Client: The target is the RNase III domain of Ribonuclease 3 from Zunongwangia profunda: FNTLHKLLGFRPKDLSVYERAFTHRSLNVKDPSGNPINYERLEFLGDAMLGSVIASHLYQEVPEGDEGYLTKMRSKIVSRKHLNELGKDLNLIRFVKSNIPNDQFGVNIHGNIFEALVGAIYLDRG

The starting binder is an antibody Fv: VH: QVQLVQSGAEVKKPGASVKVSCKASGYTFTDYYMHWVRQAPGQGLEWMGYIQPEEGVTKYNEKFKGKATMTSDTSASTAYMELSSLRSDDTAVYYCARPEDDFIYGFEYWGQGTTVTVSS VL: DIVMTQSPSTLSASVGDRVTITCKASQSYEISFAWYQQKPGKAPKLLISDTTNLQSGVPSRFSGSGSGTEFTLTISSLQPDDFATYFCQQELLAIWTFGQGTKLEIK

The two are predicted to dock like this:
């Protein structure tokens, strides 16, 4: 019994953005206008939002760090490796709909979905 | 035991309104969306919309916007659907249904149905 | 607009037959797909969700499959209790669409 609200800690307002975040391009799903439905545009949005949130956090919590130090710390926090670890630890792959077997995904699926989820949360909750 | 018990049958004249209730038990009412589905006589099933009971957020099938209004009373574990400006083609059985999960799956539990008859 | 088309509309079969009901979507893929059984005067009963996931208490003679735009419900050995109307359902971006139904009748 996989429950999205347990993962999020809140009830979704717009289920459709989370459905998008968990849709792999291999499904080749399109909206009525013919636009692809998959997590990639949400990944783009989520990447920007995550960077912004982390930067804000570092600014507040590391007042002694100069710009170069904060930039290096942000790069480590949002590195591909770290994002993949986060997505894997949350077991986000369990929500993903795709047309390929789970064992055929590259390692980056975990980080990509994590960023897409961040994008969905932003659209749903601001 | 999850159970959805709906209000009784209604006979209405065109232009009237009707409010159908769906009382839930056996689970935490605010943990699941409540959906409404209609079935016209001898016809198939049509999804009408849902309500998220915790915050009252709704989504309607475009066909039923302006016709149906979905609400809930969390203290009574009850969902409601009001149909306005009734017409004869609103005659149908109306079901409430709860999904398997708060994420998107099939409708696992159904109310017994409420027959609404609109006669001119 | 997503349209679900079931075939056949009516199916006559005998106890013990293998039967297959097909549902076609107007688009390539859906996010969630389900099958329901409905007997006269009763609410629908969920048989299969997520294309192949058999619900608790549903006999193993029921199975679901499908890919692309075509999905099937199979009853491997028809029993007297299986004569009913069957509906497919898909979900895409929090919009649910049912097929028109297939009435399974005793021959």
């Amino acid at each position: 019994f996989n429950t999205l609200h347990k993962l999020l800690g809140f009830r979704p307002k717009d289920l459709s953005v989370y459905e998008r975040a968990f849709t792999h391009r291999s499904l080749n799903v399109k909206d009525p206008s013919g636009n692809p439905i998959n997590y990639e545009r949400l990944e783009f949005l989520g990447d920007a939002m995550l960077g912004s949130v982390i930067a804000s956090h570092l600014y507040q919590e590391v007042p002694e760090g100069d710009e170069g130090y904060l930039t290096k710390m942000r790069s480590k926090i949002v590195s591909r490796k770290h994002l993949n670890e986060l997505g894997k630890d949350l077991n986000l792959i369990r929500f993903v709909k795709s047309n390929i077997p789970n064992d055929q995904f590259g390692v980056n699926i975990h980080g990509n979905i994590f960023e897409a989820l961040v994008g969905a949360i932003y659209l749903d909750r601001g | 035991q999850v159970q959805l018990v709906q209000s009784g049958a209604e006979v209405k004249k065109p232009g009237a309104s009707v409010k159908v209730s769906c009382k839930a038990s056996g689970y935490t009412f605010t943990d699941y969306y409540m959906h409404w589905v209609r079935q016209a006589p001898g016809q198939g099933l049509e999804w009408m919309g849902y309500i998220q009971p915790e915050e009252g957020v709704t989504k309607y099938n475009e066909k039923f916007k302006g016709k149906a209004t979905m609400t809930s009373d969390t203290s009574a574990s009850t969902a409601y659907m009001e149909l306005s400006s009734l017409r004869s083609d609103d005659t149908a059985v109306y079901y409430c249904a709860r999904p398997e999960d708060d994420f998107i799956y099939g409708f696992e539990y159904w109310g017994q149905g409420t027959t609404v008859t609109v006669s001119s | 607009d997503i349209v679900m088309t079931q075939s056949p509309s009516t199916l006559s079969a005998s106890v013990g037959d293998r039967v297959t009901i097909t549902c076609k979507a107007s688009q390539s893929y859906e996010i969630s797909f389900a099958w329901y059984q409905q007997k006269p005067g009763k609410a629908p009963k969920l048989l299969i969700s997520d294309t192949t996931n058999l619900q608790s208490g549903v006999p193993s003679r029921f199975s679901g499959s499908g890919s692309g735009t075509e999905f099937t419900l199979t009853i491997s050995s028809l029993q007297p209790d299986d004569f009913a109307t069957y509906f497919c359902q898909q979900e895409l971006l929090a919009i649910w669409t049912f097929g028109q139904g297939t009435k399974l009748e005793i021959k």

Where do they meet?

Consultant: On a patch of helices and loops. Numbering each chain sequentially, heavy-chain D31 and E54 form salt bridges with target R11, while heavy-chain F103 nestles among target L4, Y18, E19, F22 and F95. The light-chain CDR3 backbone hydrogen-bonds to target E19, and light-chain CDR1 reaches target V29. Every structure and effect I describe is a computed prediction, not a measurement.

Client: What happens with heavy-chain F103M and light-chain A94N?

Consultant: That candidate ranks far lower than the start, which remains the incumbent. No reliable binding pose emerges. Methionine replaces the ring that filled a largely hydrophobic pocket, and asparagine adds polar bulk where the light-chain backbone meets target E19. Either swap could be responsible.

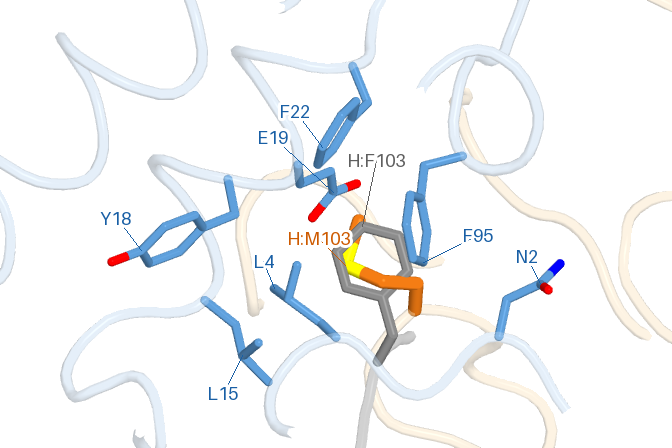
Heavy-chain F103M near target L4, Y18, E19, F22 and F95, with the old side chain gray, the new one orange and target residues blue. Each close-up shows one of several predicted models, with close polar atoms joined by dashes; the text follows the consensus of the predictions, so the two can differ.

Client: And light-chain Y29F with light-chain W96Y?

Consultant: The pair ranks higher and becomes the incumbent. Without its hydroxyl, the ring at light-chain 29 still rests on target V29 and now also meets target N28. Neither residue at light-chain 96 keeps a steady target contact. A less polar ring may suit this target loop, but the other swap could act indirectly, so neither gets sole credit.

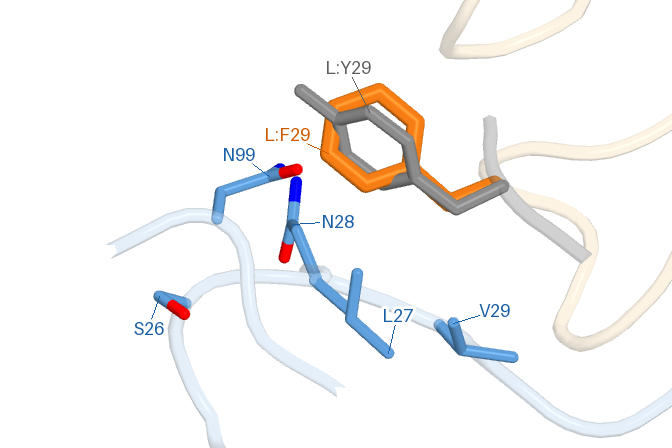
Light-chain Y29F beside target L27, N28 and V29.

Client: What about light-chain I95P?

Consultant: It underperforms badly in silico and is dropped. The isoleucine has no lasting target contact, yet with proline the antibody cannot be placed confidently. Proline restricts the backbone and removes an amide hydrogen, so it may distort the neighboring light-chain L93 and A94, whose backbones hold target E19.

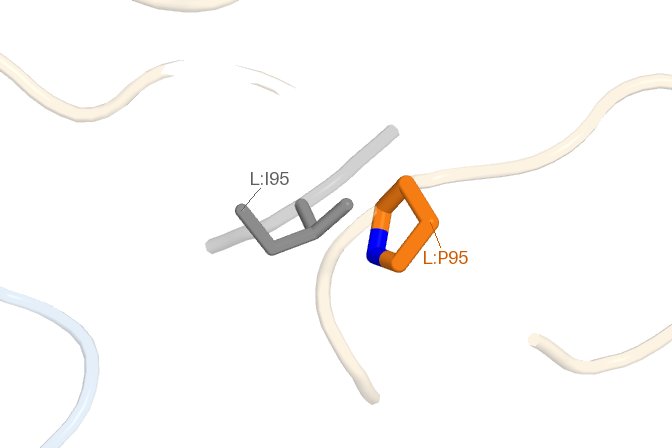
Light-chain I95P, with no target residue close enough to draw.

Client: Suppose light-chain A94L accompanies light-chain I95P.

Consultant: This also ranks far below the incumbent, with no dependable pose. Leucine could crowd the spot where alanine's backbone hydrogen-bonds to target E19. However, proline alone already causes a large drop, so we learn only that leucine does not rescue it.

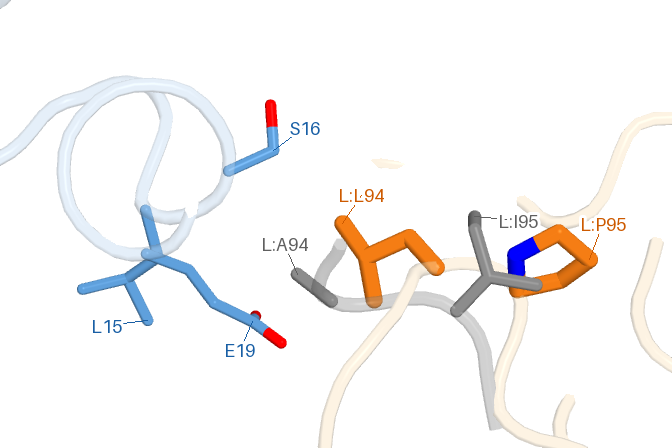
Light-chain A94L and I95P laid onto the earlier design's pose, near target L15, S16 and E19.

Client: How does light-chain L92Y fare?

Consultant: It ranks much lower, so leucine stays. Leucine lies against target I37, whereas tyrosine settles on target V29. Meanwhile, light-chain F29 leaves target V29 for target K30 and D31. The larger ring may be displacing its neighbor, and a new hydrogen bond from heavy-chain D101 to the target N2 backbone evidently does not compensate.

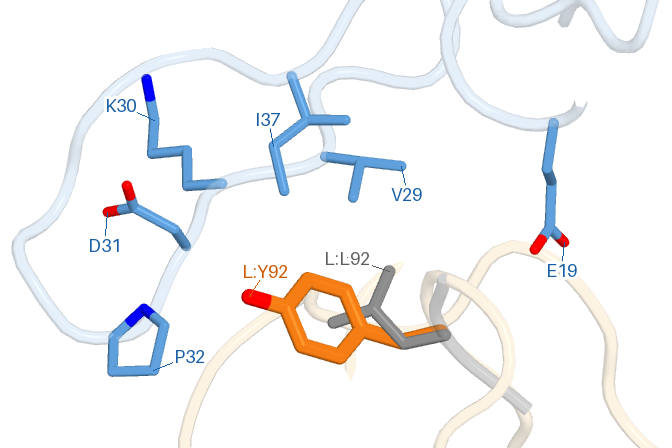
Light-chain L92Y among target V29, K30, D31, P32 and I37.

Client: What do heavy-chain E54R and D101Q do together?

Consultant: They underperform the incumbent by a wide margin in silico, leaving the pose uncertain. Beforehand, heavy-chain E54 pairs with target R11 and heavy-chain D101 leans on target F1. Arginine would put positive charge against positive charge, a plausible cause, though the glutamine's share is unknown.

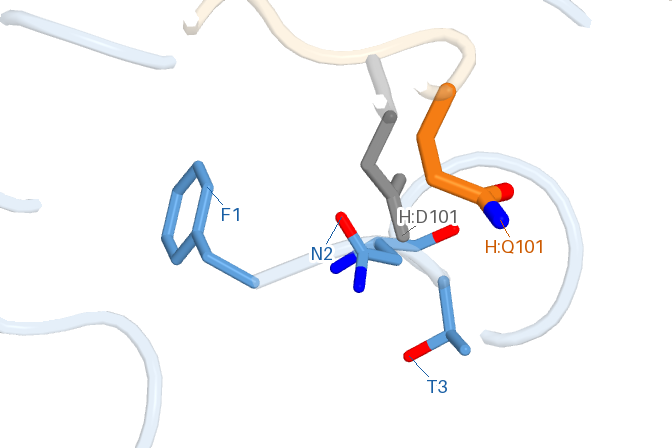
Heavy-chain D101Q beside target F1, N2 and T3.

Client: And heavy-chain E54T with light-chain I31N?

Consultant: That candidate ranks lower and is set aside. Threonine only grazes target R11, giving up the salt bridge. Asparagine loses isoleucine's packing against target E19, V29 and K97, plus a backbone hydrogen bond to that lysine. The bridge from light-chain D50 to target K97 also disappears. New contacts elsewhere apparently fall short, and either swap could explain the decline.

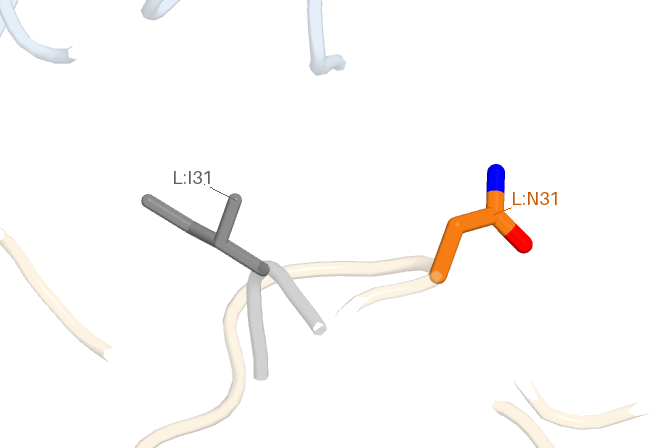
Light-chain I31N, with the old binder laid onto the new pose and no target residue near enough to draw.

Client: What comes of heavy-chain Y33V?

Consultant: It ranks about level, and the incumbent stands. Tyrosine hydrogen-bonds to the target P12 backbone and covers target L15, while valine merely brushes that leucine. Those contacts look useful but seem dispensable.

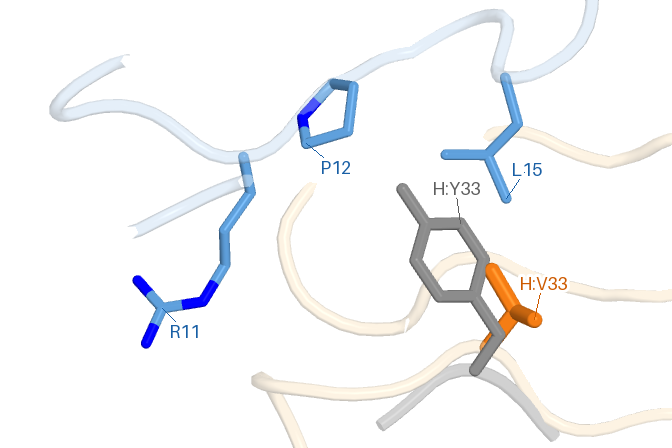
Heavy-chain Y33V near target R11, P12 and L15.

Client: And heavy-chain V57A?

Consultant: The ranking hardly moves, so valine stays. Both side chains touch target K13. With alanine, heavy-chain Y50 gains packing on target L15 and hydrogen bonds to the target K13 and L15 backbones. A smaller residue appears sufficient, though the extra contacts bring no clear benefit.

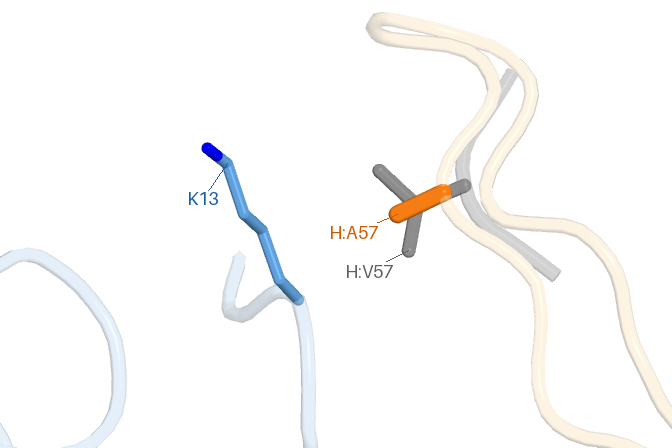
Heavy-chain V57A beside target K13.

Client: How about heavy-chain D102F?

Consultant: It underperforms in silico and is not kept. Aspartate hydrogen-bonds to the backbone of target L4 and H5, and to the histidine's side chain. Phenylalanine trades those bonds for packing on target L4, L15, Y18 and E19, while heavy-chain F103 loses target Y18. The start of this helix probably prefers a hydrogen-bond acceptor, and the adjacent rings may compete for one pocket.

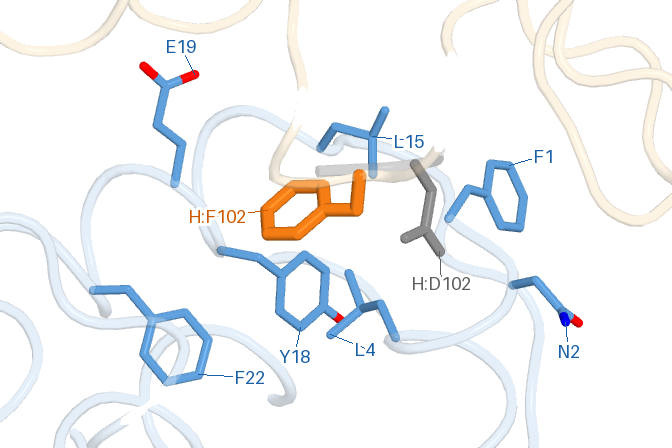
Heavy-chain D102F among target L4, L15, Y18 and E19.

Client: What does light-chain E30S do?

Consultant: It outperforms the incumbent in silico and takes its place. Glutamate has no steady target contact and serine scarcely reaches target V29, so direct contacts explain little. Elsewhere, heavy-chain D101 gains a hydrogen bond to the target N2 backbone, light-chain I2 meets target P32, and heavy-chain F103 exchanges target F95 for L15. Light-chain F29 and L92 release target V29 and I37, respectively. Removing charge or bulk may let the interface settle differently.

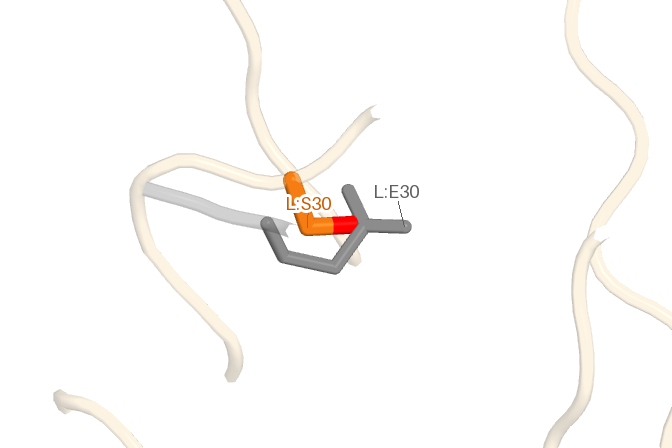
Light-chain E30S, with no target residue within drawing distance.

Client: What about heavy-chain D31Y with light-chain E91M?

Consultant: Together they rank far lower, and neither is kept. Tyrosine lies against target N2 and R11 but forfeits aspartate's salt bridge, and heavy-chain T30 loses its backbone hydrogen bond to the same arginine. Methionine removes a negative charge near target E19, which sounds helpful, but makes little contact. I suspect the disruption around target R11, although no candidate separates these swaps.

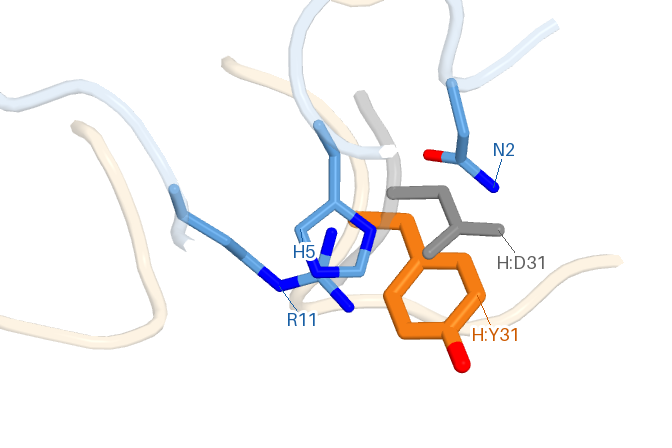
Heavy-chain D31Y near target N2, H5 and R11.

Client: And heavy-chain E100K?

Consultant: It roughly ties with the incumbent, which stays. Glutamate only skims target F1, and lysine finds no steady partner. Reversing the charge probably matters little because this side chain is so weakly engaged.

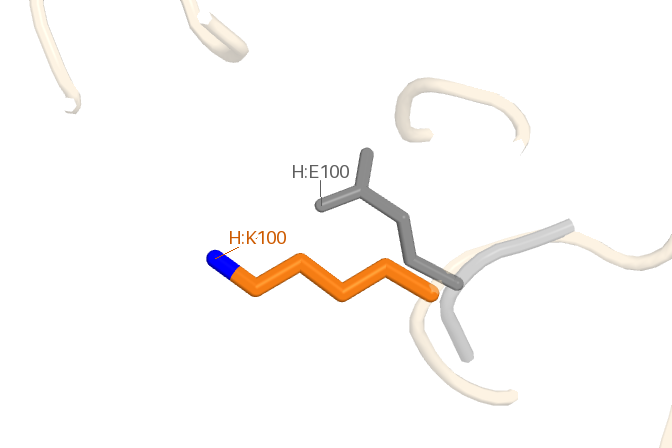
Heavy-chain E100K, with no target residue close enough to show.

Client: How does light-chain S32D compare?

Consultant: It ranks about the same and is not carried forward. Serine's glancing contact with target K97 becomes a salt bridge, while heavy-chain F103 loses target L15. Light-chain D50 already pairs with that lysine, so a second acid may add little.

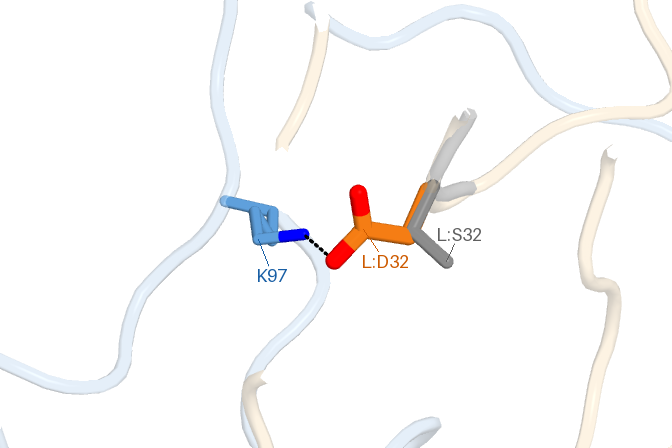
Light-chain S32D beside target K97.

Client: Which design is best overall?

Consultant: The one carrying light-chain Y29F, E30S and W96Y, with the heavy chain unchanged. It ranks far higher than the start, and its predicted interface is confident: VH: QVQLVQSGAEVKKPGASVKVSCKASGYTFTDYYMHWVRQAPGQGLEWMGYIQPEEGVTKYNEKFKGKATMTSDTSASTAYMELSSLRSDDTAVYYCARPEDDFIYGFEYWGQGTTVTVSS VL: DIVMTQSPSTLSASVGDRVTITCKASQSFSISFAWYQQKPGKAPKLLISDTTNLQSGVPSRFSGSGSGTEFTLTISSLQPDDFATYFCQQELLAIYTFGQGTKLEIK

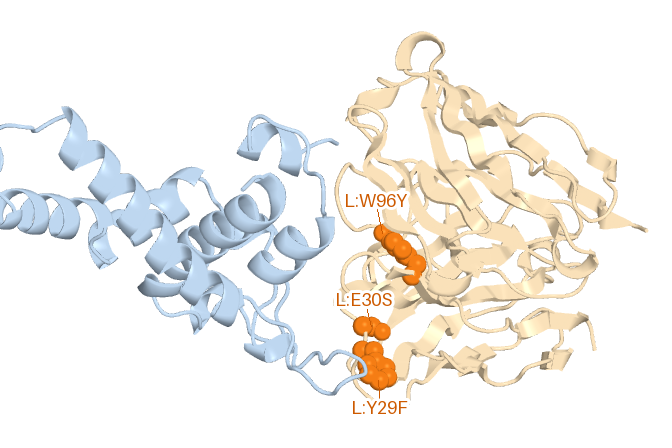
The whole final complex, with the target pale blue, the binder pale orange and side chains that differ from the start as orange spheres.

Client: So what does this target want from a binder?

Consultant: The predictions favor acids at heavy-chain 31 and 54 facing target R11, an aromatic ring at heavy-chain 103 among target L4, L15 and Y18, and a hydrophobic side chain at light-chain 31. Phenylalanine at light-chain 29 with tyrosine at light-chain 96 is also favored. All of those preferences rest on paired swaps.

Single swaps support hydrogen-bonding aspartate at heavy-chain 102, leucine over tyrosine at light-chain 92, and small, neutral serine over glutamate at light-chain 30. Heavy-chain 33, 57 and 100 and light-chain 32 tolerate the swaps tried.

The predictions argue against placing positive charge opposite target R11, adding a ring at heavy-chain 102, or putting proline at light-chain 95, beside the stretch of backbone that grips target E19.